Substitutions in a nanobody against a Sanguibacter anti-sigma B factor antagonist

The nanobody covered a mostly helical surface of the Sanguibacter anti-sigma B factor antagonist, where hydrophobic side chains lie beside charged ones.

Target: MGNAEVGAFALDDKNESRWILTGEIDISVHEKFREVWSVDRRSATPVDVDMSDVTFIDSSGLRILYDARRATPEDEVPTLTNVPERVRWIIDVTGLTEMFRLVPAAPES

Starting nanobody: QVQLQESGGGLVQAGGSLRLSCAASGNASAFDLMGWYRQAPGKEREFVAAIYSDGDALYADSVKGRFTISRDNAKNTVYLQMNSLKPEDTAVYYCASILSLYWGQGTQVTVSS

A model of the two together, with the target as the first chain:
């Protein structure tokens, strides 16, 4: 009775500048993302990508993060919240840190 | 297994142009996101440009408008066209298979004032 972590993309119901990623982020999630967010669509405020429930991301999933930068106003950067360690490491070692603002999870009290 | 071989570096006067080439071989999936990095003496390696297999490209702010990354999928080759070169562009330029975290051996670019 096993289930794979199902990947998903959704816009926040109250704020379409907030993108919510869940589970394993792969090409199928990128295809769903493209059905919701066209390549030419722009956000009036910086995109905030919530990655709290992401368990895996591949190159197709990373492309969604690039599209967040493309959708964000030109002189601003998108925010990535609760970035998984592997994704943060890839961003750091590849020198892409200036394209995103990485926000850690709030500390537990 | 990915193999990357850079070429096209050299000495050029400020304002000049160079075109770098990166011949790639190996597993095709490693070529989805390819890029160029550079490292000047005494500095850390920095991102220059990247290109996806469908031709979508990214640039560092310092080179935007002056450098163009491109690729020829039939030849498995990635290019960096560098125009309006400045002395601060002097560095060893490395081709990269970004998601494989593999860099080539580099090619020297020297821009004289």
């Amino acid at each position: 009775m096993g289930n794979a972590e199902v990947g998903a993309f959704a816009l926040d119901d109250k704020n379409e500048s907030r993108w919510i990623l869940t589970g394993e982020i792969d090409i199928s999630v990128h295809e769903k993302f493209r059905e919701v967010w066209s390549v030419d669509r722009r956000s009036a405020t910086p995109v905030d990508v919530d990655m709290s429930d992401v368990t895996f991301i591949d190159s197709s999933g990373l492309r969604i993060l690039y599209d967040a930068r493309r959708a964000t106003p030109e002189d601003e950067v998108p925010t990535l919240t609760n970035v998984p360690e592997r994704v943060r490491w890839i961003i750091d070692v590849t020198g892409l840190t200036e394209m995103f603002r990485l926000v850690p999870a709030a500390p537990e009290s | 297994q990915v193999q990357l071989q850079e070429s096209g570096g050299g000495l050029v006067q400020a304002g000049g142009s160079l075109r770098l080439s990166c011949a790639a071989s190996g597993n095709a999936s490693a070529f989805d996101l390819m890029g160029w990095y550079r490292q000047a003496p005494g500095k850390e390696r920095e991102f220059v440009a990247a290109i996806y297999s469908d031709g979508d490209a990214l640039y560092a702010d310092s080179v935007k408008g002056r450098f163009t990354i491109s690729r020829d999928n039939a030849k498995n080759t990635v290019y960096l066209q560098m125009n309006s070169l400045k002395p601060e562009d002097t560095a060893v330029y490395y081709c990269a298979s970004i998601l494989s975290l593999y860099w080539g051996q580099g090619t020297q670019v020297t821009v004289s004032s």

All structures and effects on binding described here were computed, and none was measured. Residues are numbered sequentially along each chain, without an antibody numbering scheme. Every substitution was made in the binder, and each mutant was compared with the parent sequence, meaning the best design up to that point.

1. The mutant p.Asp56Asn/p.Ala57Leu/p.Leu101Phe altered CDR2 and CDR3. Asp56 had formed a salt bridge with target Arg70, Ala57 had no stable contact, and Leu101 had rested against target Trp89. This binder was predicted to engage the target far less tightly than the parent sequence. No reliable pose emerged, and the three effects could not be separated.

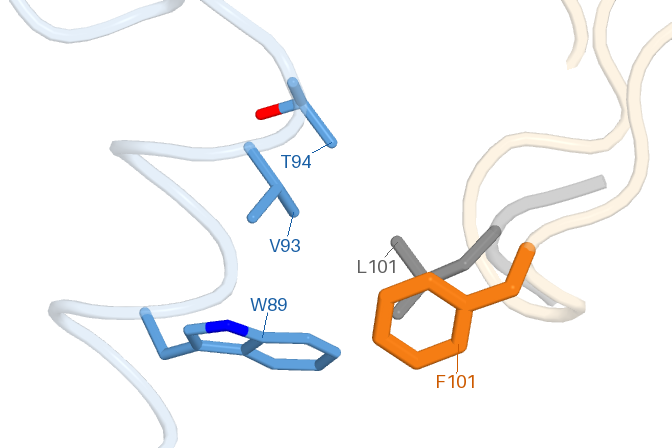
Binder p.Leu101Phe, overlaid on the earlier pose near target Trp89, Val93 and Thr94, with the old side chain gray, the new one orange and target residues blue. These views use one predicted model apiece and draw its polar contacts as dashes; the discussion ignores those that don't recur across predictions.

2. The substitution p.Tyr52Trp enlarged a CDR2 ring that lay against target Tyr66. Scoring suggested essentially unchanged binding. Tryptophan contacted target Ser59, Leu62 and Arg63 and hydrogen-bonded to the Ser59 backbone, apparently trading one set of contacts for an equivalent one.

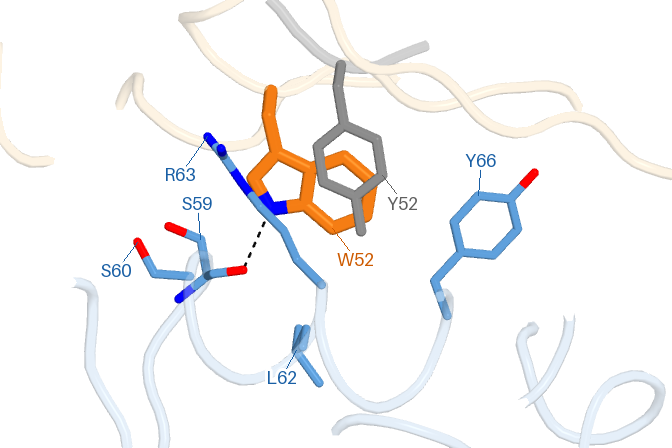
Binder p.Tyr52Trp with target Ser59, Leu62, Arg63 and Tyr66.

3. In CDR1, p.Asp32Ser replaced an aspartate that had no consistent partner on the target. The mutant showed poorer predicted binding. Its placement was uncertain, and the contacts did not explain the loss.

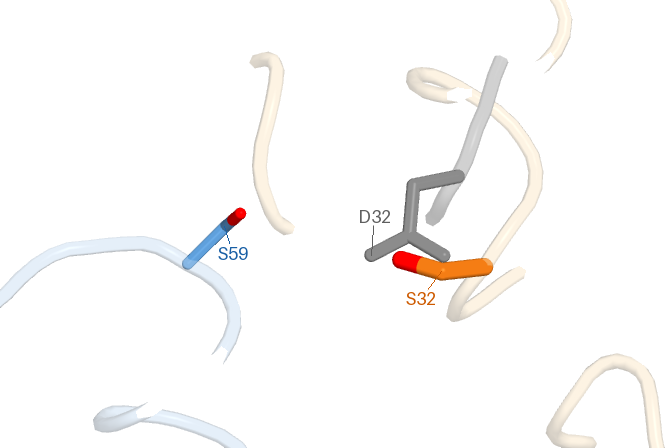
Binder p.Asp32Ser near target Ser59.

4. The substitution p.Leu99Val shortened a CDR3 side chain that touched target Leu62. The computed affinity hardly moved. Valine settled against target Ser59 instead, suggesting that a smaller hydrophobic residue was tolerated.

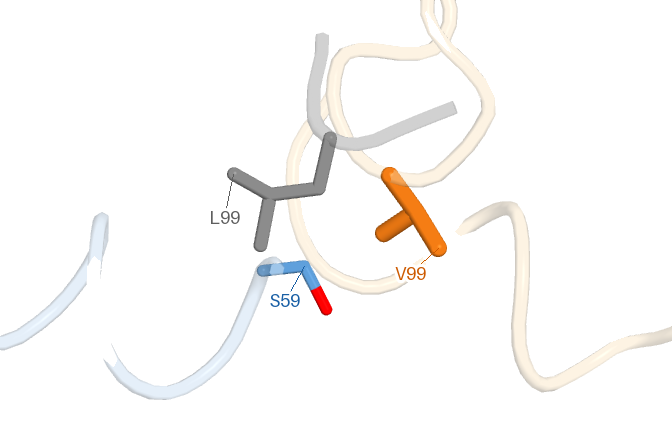
Binder p.Leu99Val beside target Ser59, with the old binder overlaid on the new pose.

5. With p.Leu99Arg, the same neighbor of target Leu62 became long and positively charged. Against the parent sequence, its modelled binding was judged far worse. The binder found no dependable pose, perhaps because a charge is costly to bury where leucine and valine both fitted.

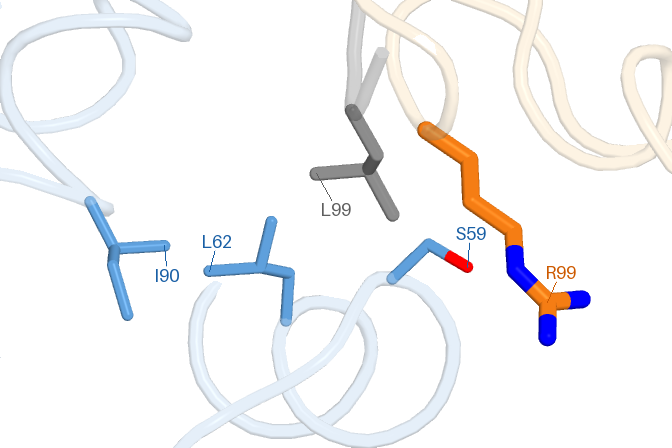
Binder p.Leu99Arg with target Ser59, Leu62 and Ile90.

6. The substitution p.Ile98Leu moved the branch point of a CDR3 side chain that lay on target Thr94. Once it was in the sequence, the expected affinity was higher, and this mutant became the parent sequence. Leu98 contacted target Tyr66 and made a backbone hydrogen bond to it, while binder Asp56 gained a salt bridge with target Arg42. The new shape may have let the binder seat differently.

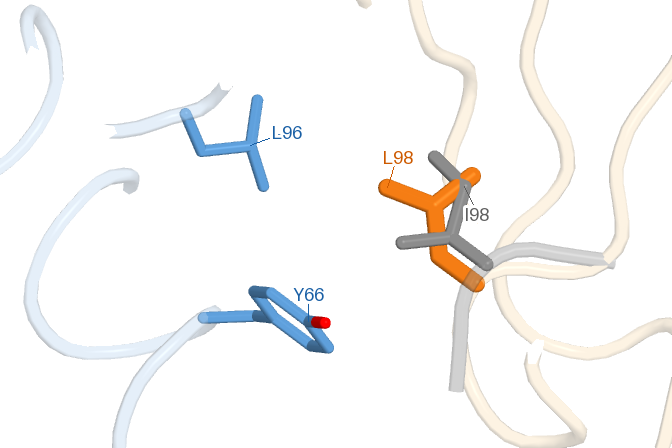
Binder p.Ile98Leu with target Tyr66 and Leu96, the old binder overlaid on the new pose.

7. Next, p.Tyr52Asp put an acid in place of a ring that now touched target Tyr66 and Arg70 and hydrogen-bonded to the Tyr66 backbone. The binder was predicted to engage far more tightly, and the substitution was kept. Asp52 formed salt bridges with target Arg63 and Arg70 while still touching Tyr66, and binder Asp54 paired with target Arg34. Matching these positive charges, which neither tyrosine nor tryptophan could do, probably outweighed the nearness of target Asp67 and some lost CDR3 packing.

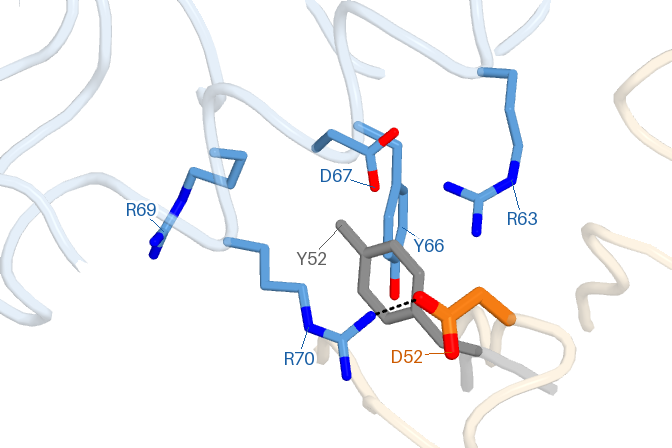
Binder p.Tyr52Asp with target Arg63, Tyr66, Asp67 and Arg70.

8. The substitution p.Ala57Gln lengthened a CDR2 residue that only grazed target Tyr66. Scoring suggested poorer binding. Glutamine made equally little contact, and binder Trp103 newly reached target Thr94, neither of which accounted for the decline.

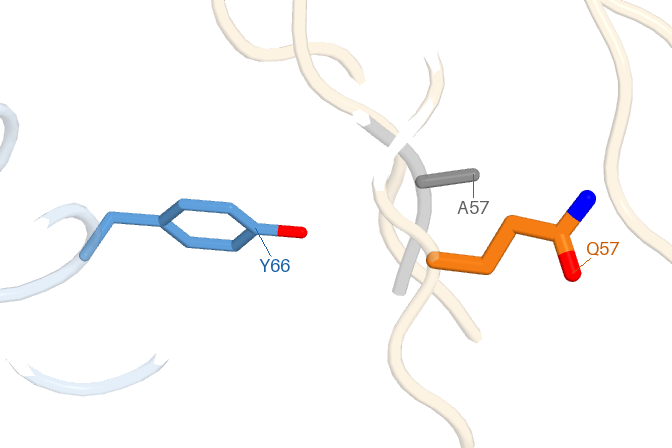
Binder p.Ala57Gln beside target Tyr66.

9. The mutant p.Ser53Asp/p.Asp56Tyr/p.Ala57Pro changed three CDR2 residues. Ser53 had brushed target Arg63, and Ala57 target Tyr66. Asp56 had a salt bridge to target Arg70 and a backbone hydrogen bond to Tyr66. The mutant showed better predicted binding and became the parent sequence. Asp53 bridged target Arg34 and Arg63, Tyr56 kept the hydrogen bond and lay against Tyr66 and Arg70, and Pro57 stayed marginal. Added charge pairing, aromatic packing or a stiffer loop could each have contributed.

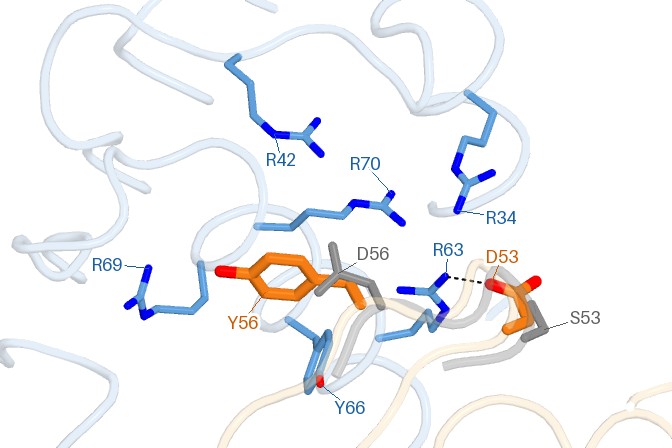
Binder p.Ser53Asp and p.Asp56Tyr with target Arg34, Arg63, Tyr66 and Arg70.

10. In CDR1, p.Leu33Phe enlarged a side chain nestled against target Leu62 and Tyr66. The computed affinity fell sharply. Phenylalanine kept both contacts and added target Arg63, but binder Asp52 lost its salt bridge to that arginine, and binder Ala50 and Leu98 lost packing. The ring probably crowded its neighbors.

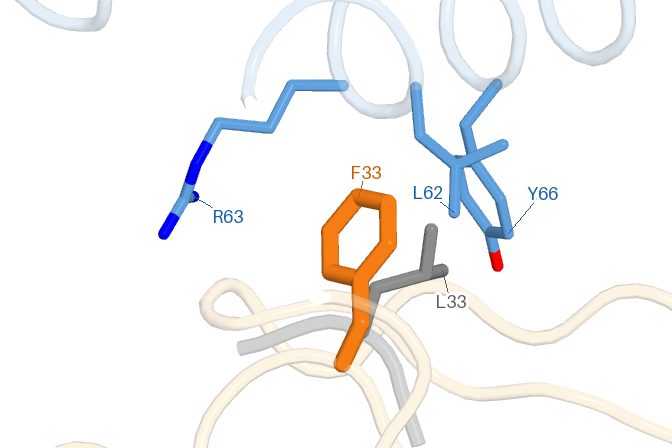
Binder p.Leu33Phe with target Leu62, Arg63 and Tyr66.

11. The mutant p.Asp52Phe/p.Tyr56Asp/p.Leu58Phe redistributed rings and charges in CDR2. Asp52 had paired with target Arg63 and Arg70, Tyr56 had touched target Tyr66 and Arg70, and Leu58 had touched target Tyr66, Arg69 and Met99. Its modelled binding was judged far worse than that of the parent sequence. The pose shifted, and although Asp56 paired with Arg70, positions 56 and 58 both left Tyr66. Losing the salt bridges of Asp52 was one plausible cause among several.

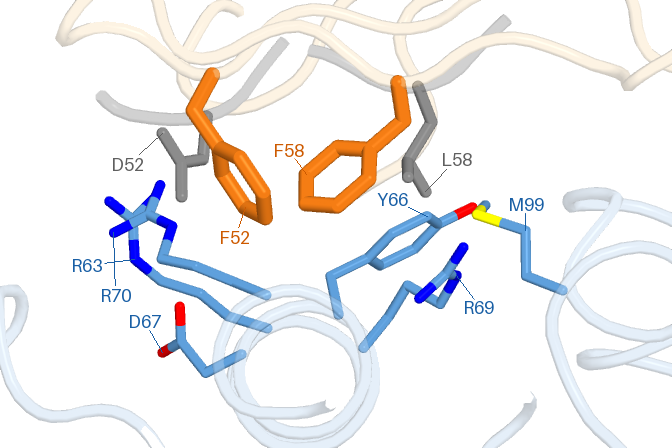
Binder p.Asp52Phe and p.Leu58Phe with target Arg63, Tyr66, Arg69, Arg70 and Met99.

12. The substitution p.Ile51Thr made a CDR2 residue smaller and more polar where it had scarcely met target Tyr66. With it in place, the expected affinity was about the same, and the parent sequence was retained. Threonine remained just as peripheral, which likely explained the indifference.

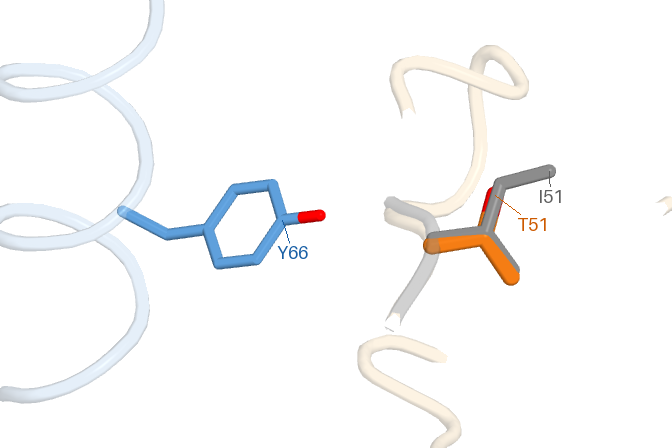
Binder p.Ile51Thr beside target Tyr66.

13. In p.Asp54Leu/p.Tyr56Pro/p.Leu58Tyr, the first substitution replaced an acid that paired with target Arg34 and Arg70 and touched target Val39. The others replaced the two residues spanning target Tyr66, Arg69, Arg70 and Met99. This binder was predicted to engage far less tightly. It could not be placed with confidence, and no single substitution could be blamed.

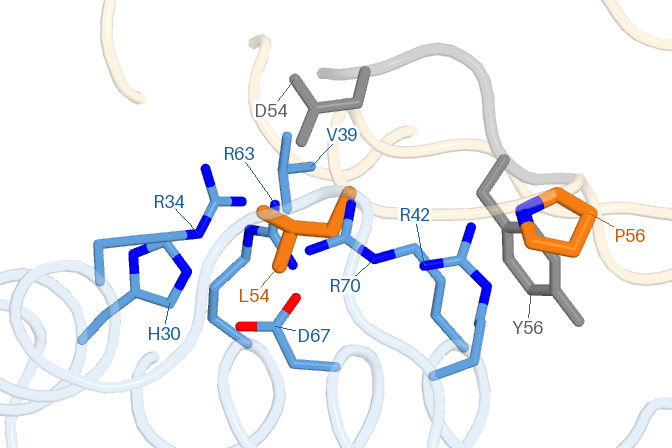
Binder p.Asp54Leu and p.Tyr56Pro, overlaid on the earlier pose near target Arg34, Val39 and Arg70.

14. The substitution p.Leu33Asp introduced a charge where leucine lay against target Leu62 and Tyr66. Scoring suggested much poorer binding, with no trustworthy pose. Taken with the phenylalanine mutant, this implied a site that needed both hydrophobic character and moderate size.

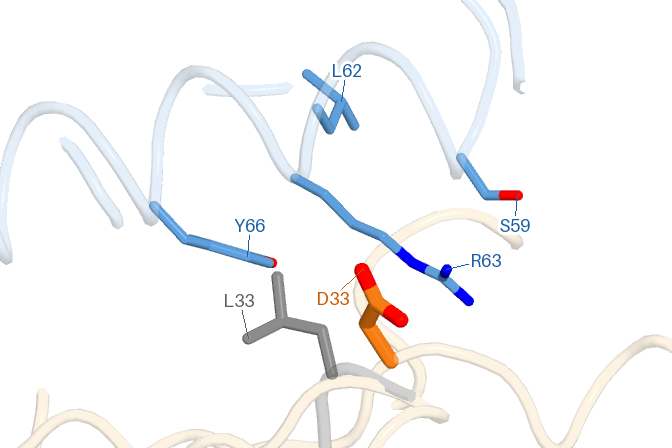
Binder p.Leu33Asp with target Leu62, Arg63 and Tyr66.

15. With p.Asp52Pro, proline replaced the acid that linked target Arg63 and Arg70. The mutant showed poorer predicted binding. Pro52 touched only target Tyr66, from which binder Ala50 and Tyr56 lost their packing. The missing salt bridges were a likely cause, possibly along with a changed loop shape.

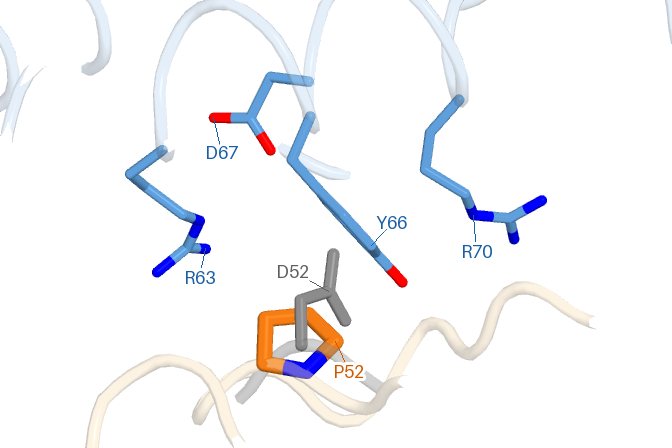
Binder p.Asp52Pro with target Arg63, Tyr66 and Arg70.

16. The substitution p.Asp32Met replaced a CDR1 aspartate that by now formed a salt bridge with target Arg63. The computed affinity moved upward, making this mutant the parent sequence. Methionine lay against Arg63 and reached target Ile27, while binder Leu99 regained contact with target Leu62. A long nonpolar side chain apparently offered packing that the short serine tried earlier could not, and binder Asp52 and Asp53 still paired with Arg63.

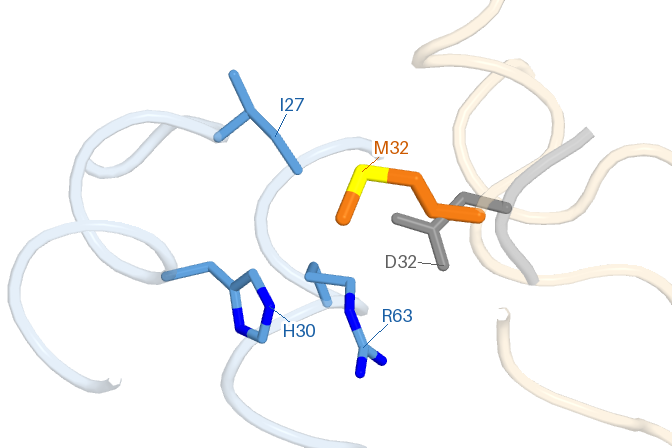
Binder p.Asp32Met with target Ile27, His30 and Arg63.

17. The substitution p.Asp54Ala trimmed the CDR2 acid that paired with target Arg34 and Arg70 and touched target Val39. Against the parent sequence, its modelled binding was judged worse. Alanine only skimmed Val39 and Arg70, so the loss probably reflected the missing salt bridges and packing.

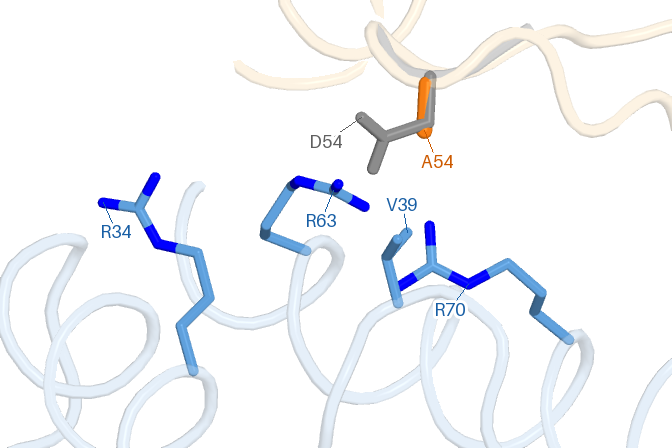
Binder p.Asp54Ala with target Arg34, Val39 and Arg70.

The best design was the mutant from paragraph 16, which carried p.Asp32Met/p.Tyr52Asp/p.Ser53Asp/p.Asp56Tyr/p.Ala57Pro/p.Ile98Leu. Its interface was modelled with confidence, and it was predicted to bind far better than the starting nanobody.

Final nanobody: QVQLQESGGGLVQAGGSLRLSCAASGNASAFMLMGWYRQAPGKEREFVAAIDDDGYPLYADSVKGRFTISRDNAKNTVYLQMNSLKPEDTAVYYCASLLSLYWGQGTQVTVSS

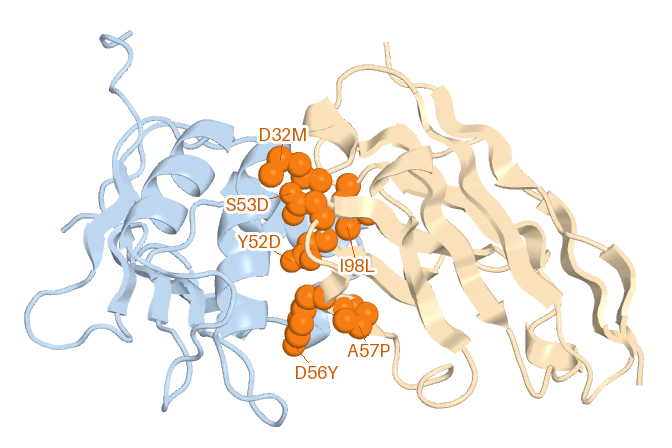
The final complex, with the target pale blue, the binder pale orange and side chains that differ from the start as orange spheres.

For this target, the predictions favored acidic CDR2 residues facing target Arg34, Arg63 and Arg70. Single substitutions supported binder Asp52 and Asp54, whereas Asp53 was tested only in combination. Around target Tyr66, the favored design placed binder Leu33, Tyr56 and Leu58, and at position 32 it used a long nonpolar side chain that reached target Ile27.

On the more hydrophobic part of the surface, binder Leu99 covered target Leu62, and Leu101 met target Trp89 and Val93. Framework residues Tyr37 and Phe47, which were never varied, covered the target's Thr94 to Leu96 and Met99. Leucine was preferred to isoleucine at binder position 98, although it made no steady contact in the final model.

The predictions argued against a ring or an acid at binder position 33, arginine at 99, serine at 32, glutamine at 57, and removing the acid at 52 or 54. Overall, they favored negative charge beside the target's arginines and well-fitted nonpolar side chains around its Leu62 and Tyr66.